Researcher: The target is a DUF397 domain-containing protein from Nocardia, or possibly one domain of it, and the binder is an antibody Fv.

Target sequence: MAVYDVPASNGKKRENRFAFRHSGKVYSIPKTPYLSGKASKFIKDNQEDTSHANLTRGIIEIECPTAADAVWEMDDEQIVNIAEAWFEASGFSAGESEGSSDS

Starting antibody: VH: QVQLQESGPGLVKPSETLSLTCTVSGFLDLFDRFSWIRQPPGKGLEWIGYISYNGKTRFHSPLKSRVTISVDTSKNQFSLKLSSVTAADTAVYYCAKSGWFFLRNRYVSRGLDYWGQGTLVTVSS VL: DIQMTQSPSSLSASVGDRVTITCRASENIYDNLAWYQQKQGKAPKLLLYAADNLEDGVPSRFSGSGSGTDYTLTISSLQPEDFATYFCQHGDYYGFTFGQGTKLEIK

Predicted complex (target, then binder):
Amino acid sequence: MAVYDVPASNGKKRENRFAFRHSGKVYSIPKTPYLSGKASKFIKDNQEDTSHANLTRGIIEIECPTAADAVWEMDDEQIVNIAEAWFEASGFSAGESEGSSDS
Amino acid sequence: QVQLQESGPGLVKPSETLSLTCTVSGFLDLFDRFSWIRQPPGKGLEWIGYISYNGKTRFHSPLKSRVTISVDTSKNQFSLKLSSVTAADTAVYYCAKSGWFFLRNRYVSRGLDYWGQGTLVTVSS
Amino acid sequence: DIQMTQSPSSLSASVGDRVTITCRASENIYDNLAWYQQKQGKAPKLLLYAADNLEDGVPSRFSGSGSGTDYTLTISSLQPEDFATYFCQHGDYYGFTFGQGTKLEIK
Repeated sequence: MAVYDVPASNGKKRENRFAFRHSGKVYSIPKTPYLSGKASKFIKDNQEDTSHANLTRGIIEIECPTAADAVWEMDDEQIVNIAEAWFEASGFSAGESEGSSDS
Repeated sequence: QVQLQESGPGLVKPSETLSLTCTVSGFLDLFDRFSWIRQPPGKGLEWIGYISYNGKTRFHSPLKSRVTISVDTSKNQFSLKLSSVTAADTAVYYCAKSGWFFLRNRYVSRGLDYWGQGTLVTVSS
Repeated sequence: DIQMTQSPSSLSASVGDRVTITCRASENIYDNLAWYQQKQGKAPKLLLYAADNLEDGVPSRFSGSGSGTDYTLTISSLQPEDFATYFCQHGDYYGFTFGQGTKLEIK
């Protein structure tokens, strides 16, 4: 009986991850195209019924369990700022630079 | 239920600055974007720019040098200033809200789901 | 900047007809496309978002399809209240672009 070995996830590669710092510790999660099936199911089940801040907290907890205390210590505005940076890193990199008029 | 309402002068002289305010009420997500869109009489829609609740802006490139968009979070208002106007800037001006959602692990636009009623601004001597 | 080209610019059809309107992007827009209906003297109304997601309260006769650069709005059985101008719109983190519009007249 042959057993198929599932390849390692591309979401574990450094170039496919997004990192952030809070209180001196660094945490990382996959960029959005590389989210786990558990995170994707969580999004599908919850995105209609929760704020984007709380959705982001849940995704971070799934993808980086050691960040669980950090995301609940942060307020909603801090979490939204993380989410904005994460989306920019994940696939909105073509076209205009981040240095538009408001930065 | 989100409601948006434009306010400001309906007549602006050439070379002056067009100034409009959008007042927003109802439940808002901090991730929402607030856009200004204009429509010259009998013509199509032109997106001018957006601002987020935390002040991030993006602008339609041809207009960028003349456009300022700002937010006053204490009043739930965002505003448009368009400098050096000409007759070509005569249009109905709308404010509108958009959100985002995940589709197949991509973050995609939810579209402009709430619009103000629009306000006509005429540029005339 | 991404450009959106709609066709046709206008069309006439009868009640009950199947109508299609197309929208072409200058590059792949990864389903970041919305459709709007605008009746004379009113603000646009969102019909569909993310290419094929129907907005709440929009009749099921409206549907969207396409991928990459080519997208289509279909009205499966035209009703008298569907007389309007229709716009497609690309939207991403960097901004939005509207197509020029399609005026639909009911015969």

Where is the site?

Modeller: It is mostly helical, with adjoining loops. It includes nonpolar target residues such as L35, I43, I59, W86 and F87, polar S40, Q47 and H52, and acidic D76, E77, E84 and E88. Numbering is sequential along each chain, with no antibody scheme. Every structure and outcome here is computed, and none is measured.

Researcher: What does heavy-chain K56Q + light-chain Y93V do? K56 lies against target E84, while Y93 hydrogen-bonds to E84 and rests on E88.

Modeller: Predicted binding is greatly reduced, and no reliable pose emerges. Removing both a positive charge and a hydrogen-bonding ring beside these glutamates may be the cause, but their effects can't be separated. The starting design remains the current lead.

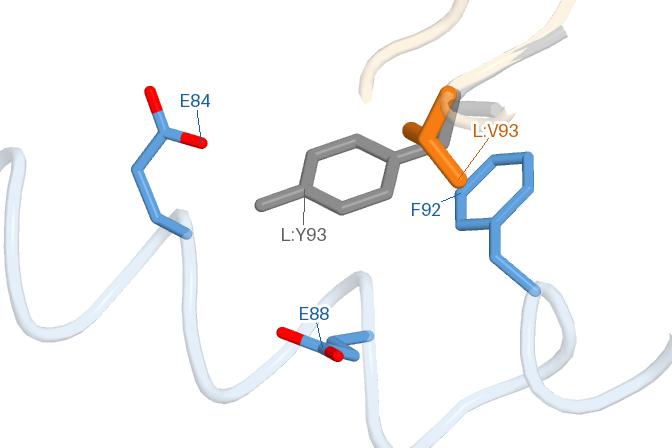
Light-chain Y93V laid onto the earlier pose near target E84, E88 and F92, with the old side chain gray, the new one orange and target residues blue. Each close-up shows one of several predicted models, with close polar atoms joined by dashes; the text follows the consensus of the predictions, so the two can differ.

Researcher: And heavy-chain N105P, in CDR-H3? The asparagine hydrogen-bonds to target S40, bonds through its backbone to T32, and contacts P33 and L35.

Modeller: This is predicted to weaken binding. The pose moves, and proline keeps T32 and P33 but loses S40 and L35. Heavy-chain R104 picks up both, apparently without compensating. Proline has no polar side chain and restricts the backbone, and either could matter.

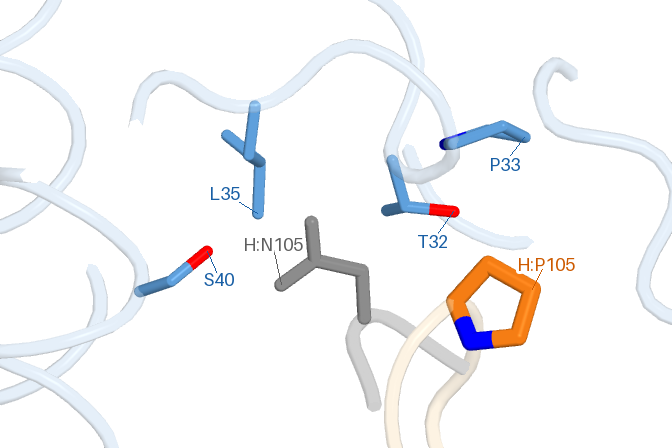
Heavy-chain N105P beside target T32, P33, L35 and S40.

Researcher: Heavy-chain F102, in the same loop, nestles among target T32, I43, L55, I59, W86 and F87, with a backbone hydrogen bond to Q47. What about F102W?

Modeller: Predicted binding is improved, making this the current lead. Tryptophan trades L55 for L35 and keeps the rest. Its larger ring probably fills this hydrophobic pocket better, enough to offset a lost hydrogen bond from heavy-chain D29 to target H52 and some lost packing on E84.

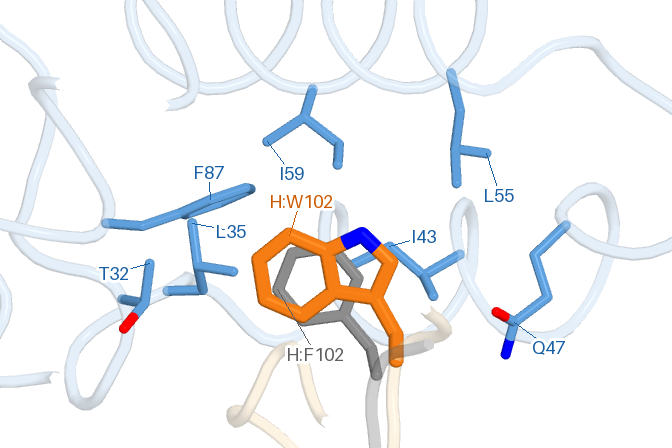
Heavy-chain F102W among target T32, L35, I43, Q47, L55, I59 and F87.

Researcher: Take heavy-chain N54T + R104K + light-chain Y30T. N54, in CDR-H2, hydrogen-bonds to target N81, and the other two have no steady contact.

Modeller: Predicted binding is essentially unchanged, so the current lead stays. In a shifted pose, T54 meets E77 and hydrogen-bonds to E84, and heavy-chain K56 regains E84. K104 and T30 make no lasting contact. One polar interaction may simply replace another.

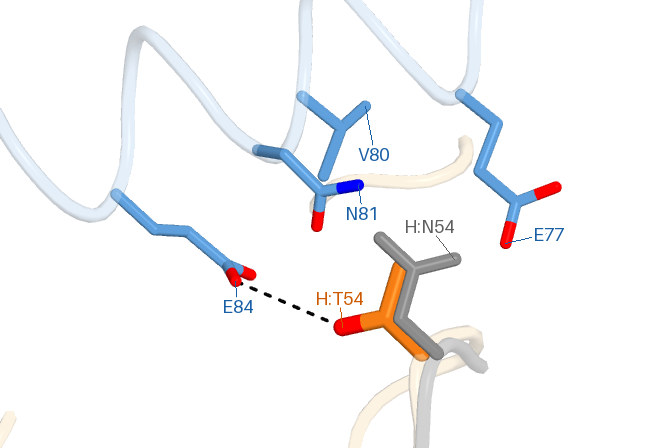
Heavy-chain N54T near target E77, V80, N81 and E84.

Researcher: How does heavy-chain L30E + N105D fare? L30, in CDR-H1, sits against target D76 and V80, and N105 hydrogen-bonds to S40.

Modeller: The pair is predicted to weaken binding sharply. The pose shifts, E30 lies close to the like-charged D76, and D105 only grazes T32 and P33, without the S40 bond. Repulsion and the lost bond could both contribute.

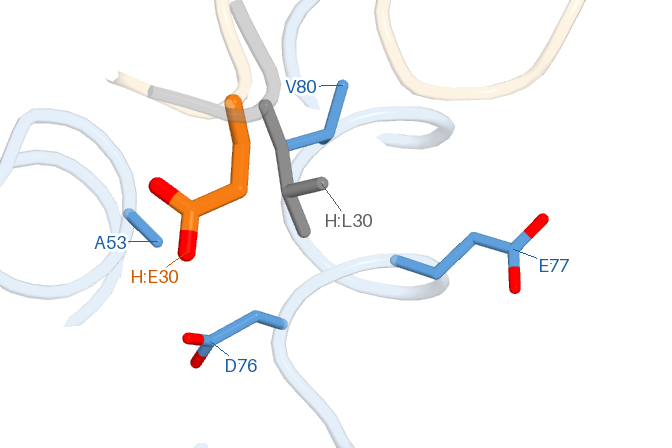
Heavy-chain L30E near target A53, D76, E77 and V80.

Researcher: In the current lead, light-chain Y93 of CDR-L3 rests on target F92. What happens with Y93F?

Modeller: It leaves predicted binding about the same and isn't kept. Phenylalanine contacts both F87 and F92. The hydroxyl makes no hydrogen bond to the target in this lead, which may explain why it is dispensable.

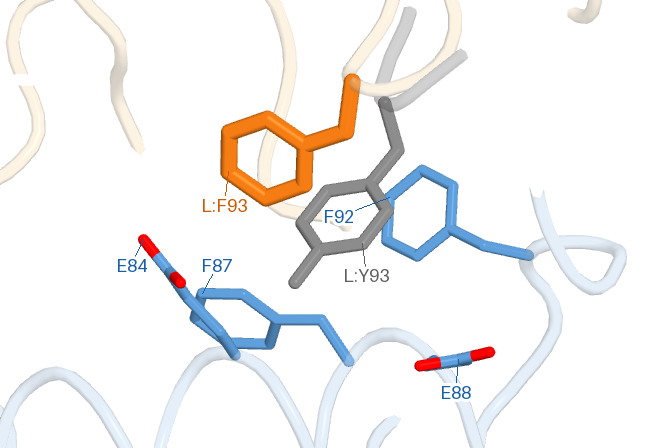
Light-chain Y93F near target E84, F87, E88 and F92.

Researcher: What of heavy-chain L30S + light-chain Y94K? The leucine contacts target D76 and V80, and the tyrosine contacts target F92 and S93.

Modeller: Together they are predicted to strengthen binding, and this mutant becomes the current lead. The pose adjusts, with S30 just brushing A53, D76 and V80, and K94 retaining S93. These lighter contacts don't explain the gain. A small neutral residue and an added positive charge may suit the acidic surroundings, but neither change is tested alone.

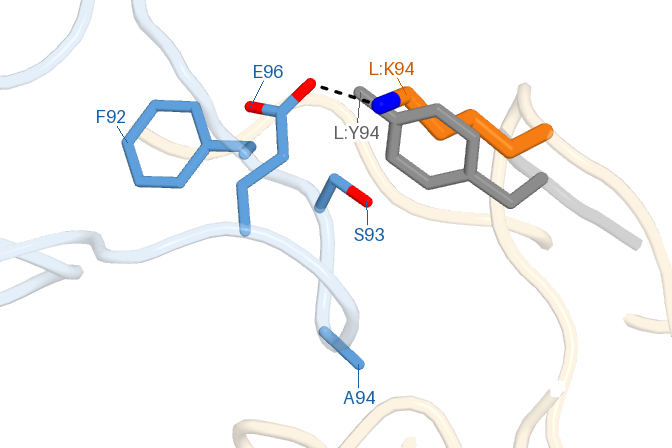
Light-chain Y94K beside target F92, S93, A94 and E96.

Researcher: Consider heavy-chain F31Y + N54M + F101N. F31 lies against target H52, A53, V80, A83 and F87. N54 contacts E77 and hydrogen-bonds to N81, while F101 skims Q47 and H52.

Modeller: Predicted binding is much reduced, despite new light-chain contacts. Y31 gains a hydrogen bond to T56 but loses F87, M54 keeps only E77, and N101 hardly reaches Q47 and E48. A hydroxyl may fit poorly in the largely nonpolar spot around position 31, though any of the three changes could be responsible.

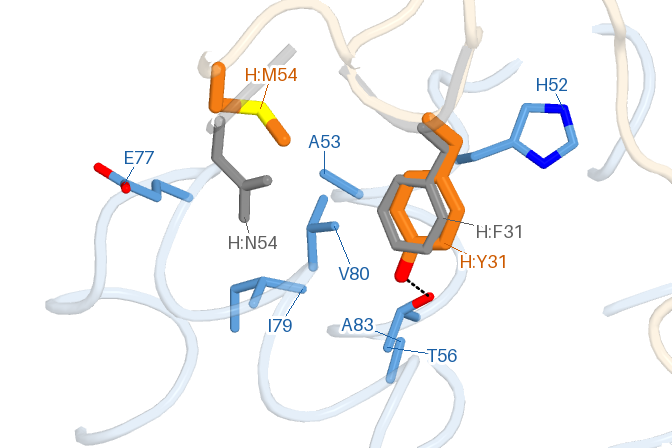
Heavy-chain F31Y + N54M near target H52, A53, T56, E77, V80 and A83.

Researcher: And heavy-chain D29S + K56S + N105M? D29 contacts target H52 and hydrogen-bonds to its backbone. K56 bonds to N81 and forms a salt bridge with E84, and N105 bonds to S40 and the P33 backbone.

Modeller: This mutant is predicted to weaken binding severely, and its placement is too uncertain to read contacts from. Disturbing polar anchors in all three heavy-chain loops at once is a plausible cause.

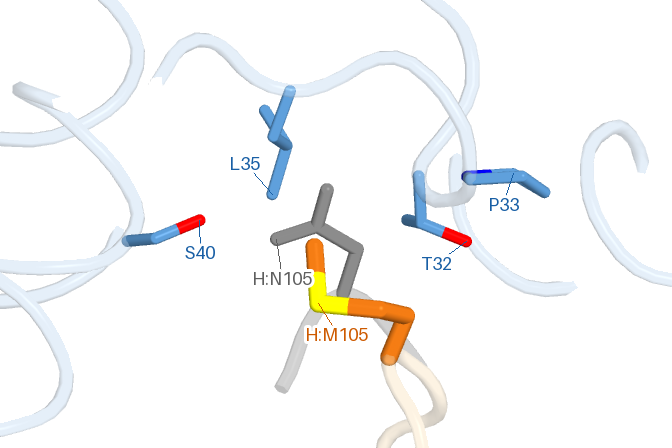
Heavy-chain N105M near target T32, P33, L35 and S40.

Researcher: Light-chain Y30, in CDR-L1, lightly touches target S93, A94 and E98. Does Y30R matter?

Modeller: Predicted binding is effectively unchanged, and the current lead stands. Arginine merely grazes G91 and finds no acidic partner, so the position seems peripheral.

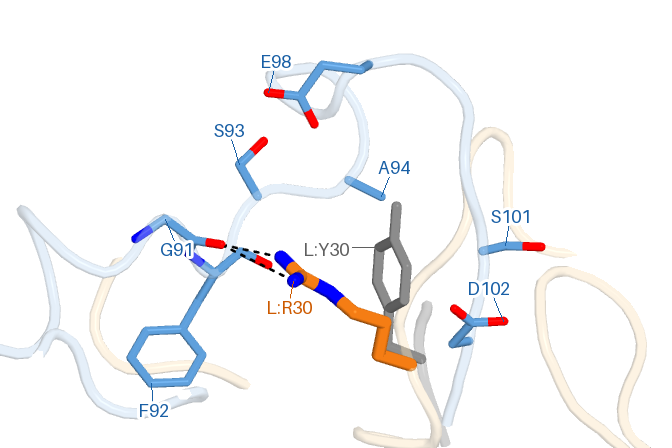
Light-chain Y30R near target G91, F92, S93, A94 and E98.

Researcher: What about heavy-chain W102I? The tryptophan contacts target T32, L35, I43, I59, W86 and F87, and its backbone bonds to Q47.

Modeller: Predicted binding is drastically reduced, with no dependable pose. Isoleucine is hydrophobic too, but probably too small and branched to span the pocket as a broad, flat ring does.

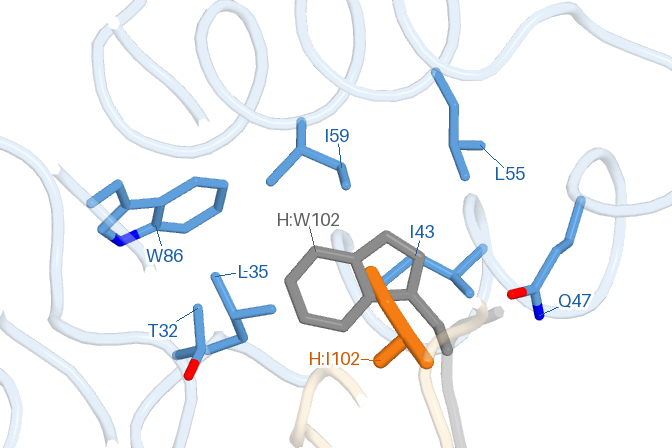
Heavy-chain W102I among target T32, L35, I43, Q47, L55, I59 and W86.

Researcher: How about heavy-chain N54G + V108L + light-chain Y93F? N54 contacts target E77 and bonds to N81, V108 has no steady partner, and Y93 now lies against target S93.

Modeller: The combination is predicted to strengthen binding and takes over as the current lead. F93 settles against E84 and F87, G54 scarcely touches E77, and L108 has no steady contact. Heavy-chain S30 gains a hydrogen bond to D76, and N105 gains packing on L35. Y93F alone was neutral in an earlier lead, so the benefit may come from the other changes or the new context. Glycine might let CDR-H2 relax, and the N54 bond to N81 appears dispensable.

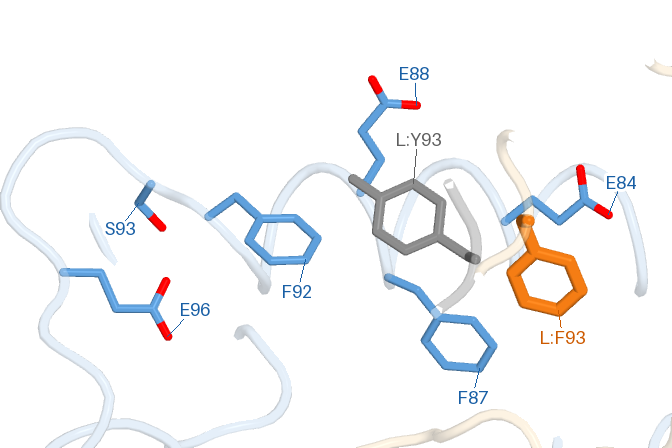
Light-chain Y93F near target E84, F87, E88, F92 and S93.

Researcher: Heavy-chain W100, in CDR-H3, makes only glancing contact with target H52. What does W100R do?

Modeller: It is predicted to weaken binding. Arginine touches H52 just as lightly, and heavy-chain Y107 even gains F92, so the contacts don't account for the loss. The tryptophan may help shape its own loop.

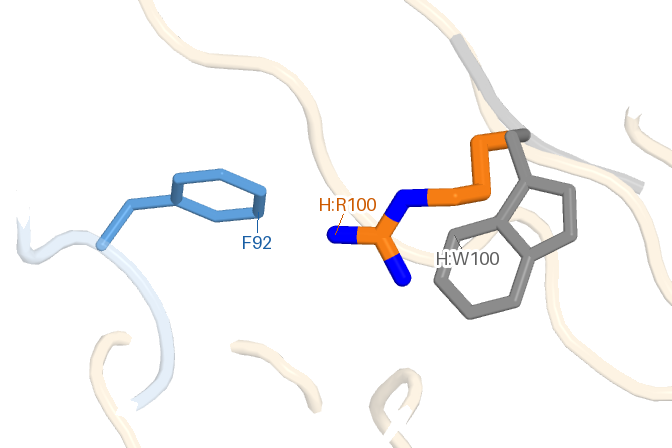
Heavy-chain W100R with target F92.

Researcher: Take heavy-chain R33L + F101E. R33, in CDR-H1, forms a salt bridge with target E84, and F101 brushes Q47 and H52.

Modeller: Here predicted binding is reduced. L33 has no steady partner, and E101 stays marginal. The pose shifts, and although CDR-H3 makes some new contacts, heavy-chain W102 loses T32 and Q47, and N105 loses L35. The missing salt bridge and the disturbed pocket are both likely costs.

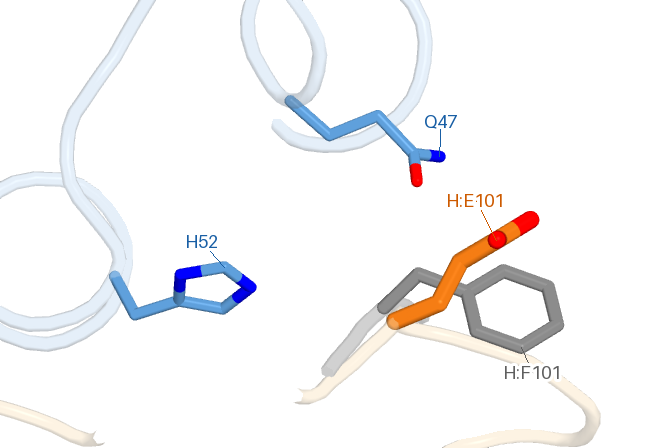
Heavy-chain F101E beside target Q47 and H52.

Researcher: And heavy-chain R33Q + Y107R? R33 pairs with target E84, while Y107 hydrogen-bonds to H52 and lies against H52 and F87.

Modeller: A large reduction in binding is predicted. Q33 makes no lasting contact, and R107 keeps only F87. The pose moves, and heavy-chain K56 loses its bond to N81. Giving up the salt bridge and the hold on H52 together probably explains it.

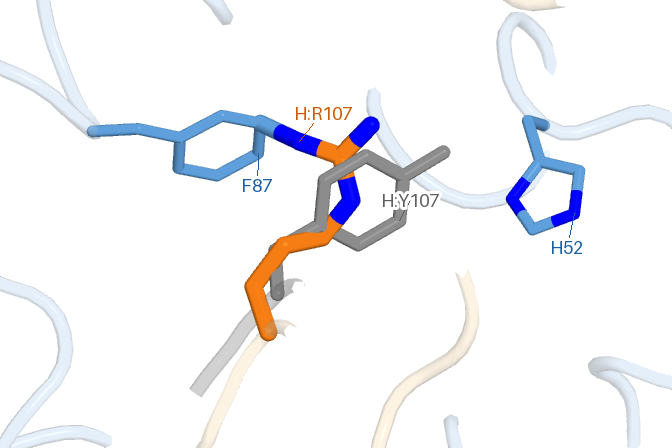
Heavy-chain Y107R beside target H52 and F87.

Researcher: What happens with heavy-chain W102N + R106K? W102 fills the pocket around target I43, I59, W86 and F87, and R106 has no steady contact.

Modeller: Predicted binding is strongly reduced, and no trustworthy pose is found. A small polar residue in the hydrophobic pocket is the likelier cause, given W102I, although R106K isn't tested separately.

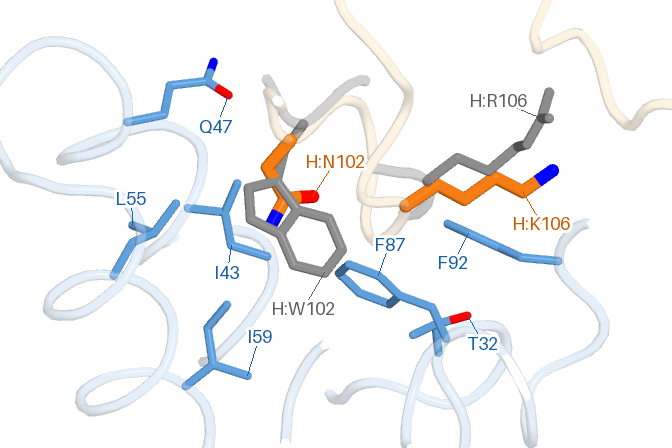
Heavy-chain W102N + R106K near target T32, I43, Q47, L55, I59 and F87.

Researcher: What of heavy-chain W102F + Y107F? W102 occupies that same pocket and bonds to target Q47, and Y107 contacts H52 and F87, hydrogen-bonding to H52.

Modeller: These are predicted to weaken binding considerably, despite new contacts elsewhere. F102 keeps only I43 and the backbone bond to Q47, and F107 keeps F87 but loses H52. Phenylalanine at 102 reached much more of the pocket in the starting design, so the tyrosine hydroxyl may help seat the loop.

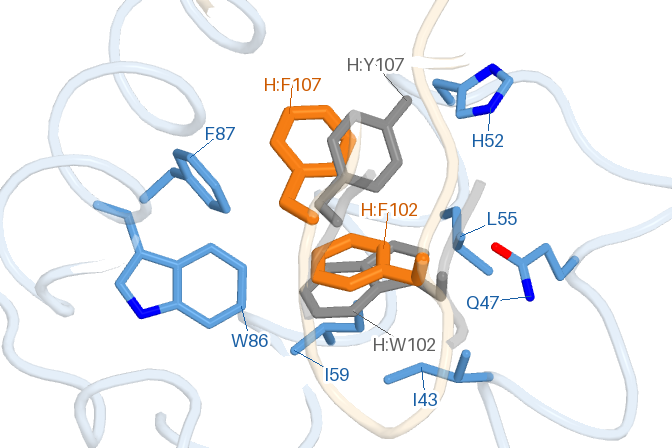
Heavy-chain W102F + Y107F near target I43, Q47, H52, I59, W86 and F87.

Researcher: Which design comes out best overall?

Modeller: The current lead, carrying heavy-chain L30S + N54G + F102W + V108L + light-chain Y93F + Y94K. Its predicted binding is greatly improved over the start, and the modelled interface is confident. In this complex, light-chain K94 forms a salt bridge with target E88.

Final antibody: VH: QVQLQESGPGLVKPSETLSLTCTVSGFLDSFDRFSWIRQPPGKGLEWIGYISYGGKTRFHSPLKSRVTISVDTSKNQFSLKLSSVTAADTAVYYCAKSGWFWLRNRYLSRGLDYWGQGTLVTVSS VL: DIQMTQSPSSLSASVGDRVTITCRASENIYDNLAWYQQKQGKAPKLLLYAADNLEDGVPSRFSGSGSGTDYTLTISSLQPEDFATYFCQHGDFKGFTFGQGTKLEIK

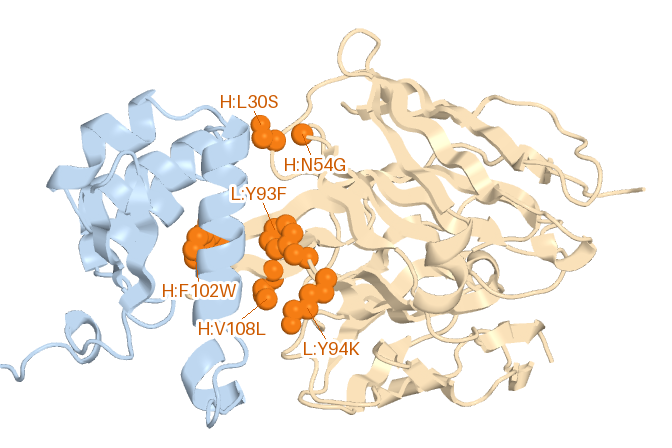
The whole final complex, with the target pale blue, the binder pale orange and side chains that differ from the start as orange spheres.

Researcher: So what does this target want from a binder?

Modeller: Most clearly, the predictions favor a large aromatic at heavy-chain 102, with tryptophan the best tried, in the pocket lined by target L35, I43, I59, W86 and F87. Nearby, they favor heavy-chain N105 bonding to S40, and heavy-chain D29, F31 and Y107 gathered around H52.

Along the acidic helix, they favor positive charges at heavy-chain 33 and 56 for E84 and at light-chain 94 for E88, a small neutral residue at heavy-chain 30 beside D76, and an aromatic at light-chain 93. Much of that evidence comes from combined changes, so it is less certain. Heavy-chain 54 and light-chain 30 look more tolerant.

The predictions argue against smaller nonaromatic residues at heavy-chain 102, proline at 105, arginine at 100 and, more tentatively, an acid facing target D76 or removal of the charges that meet E84.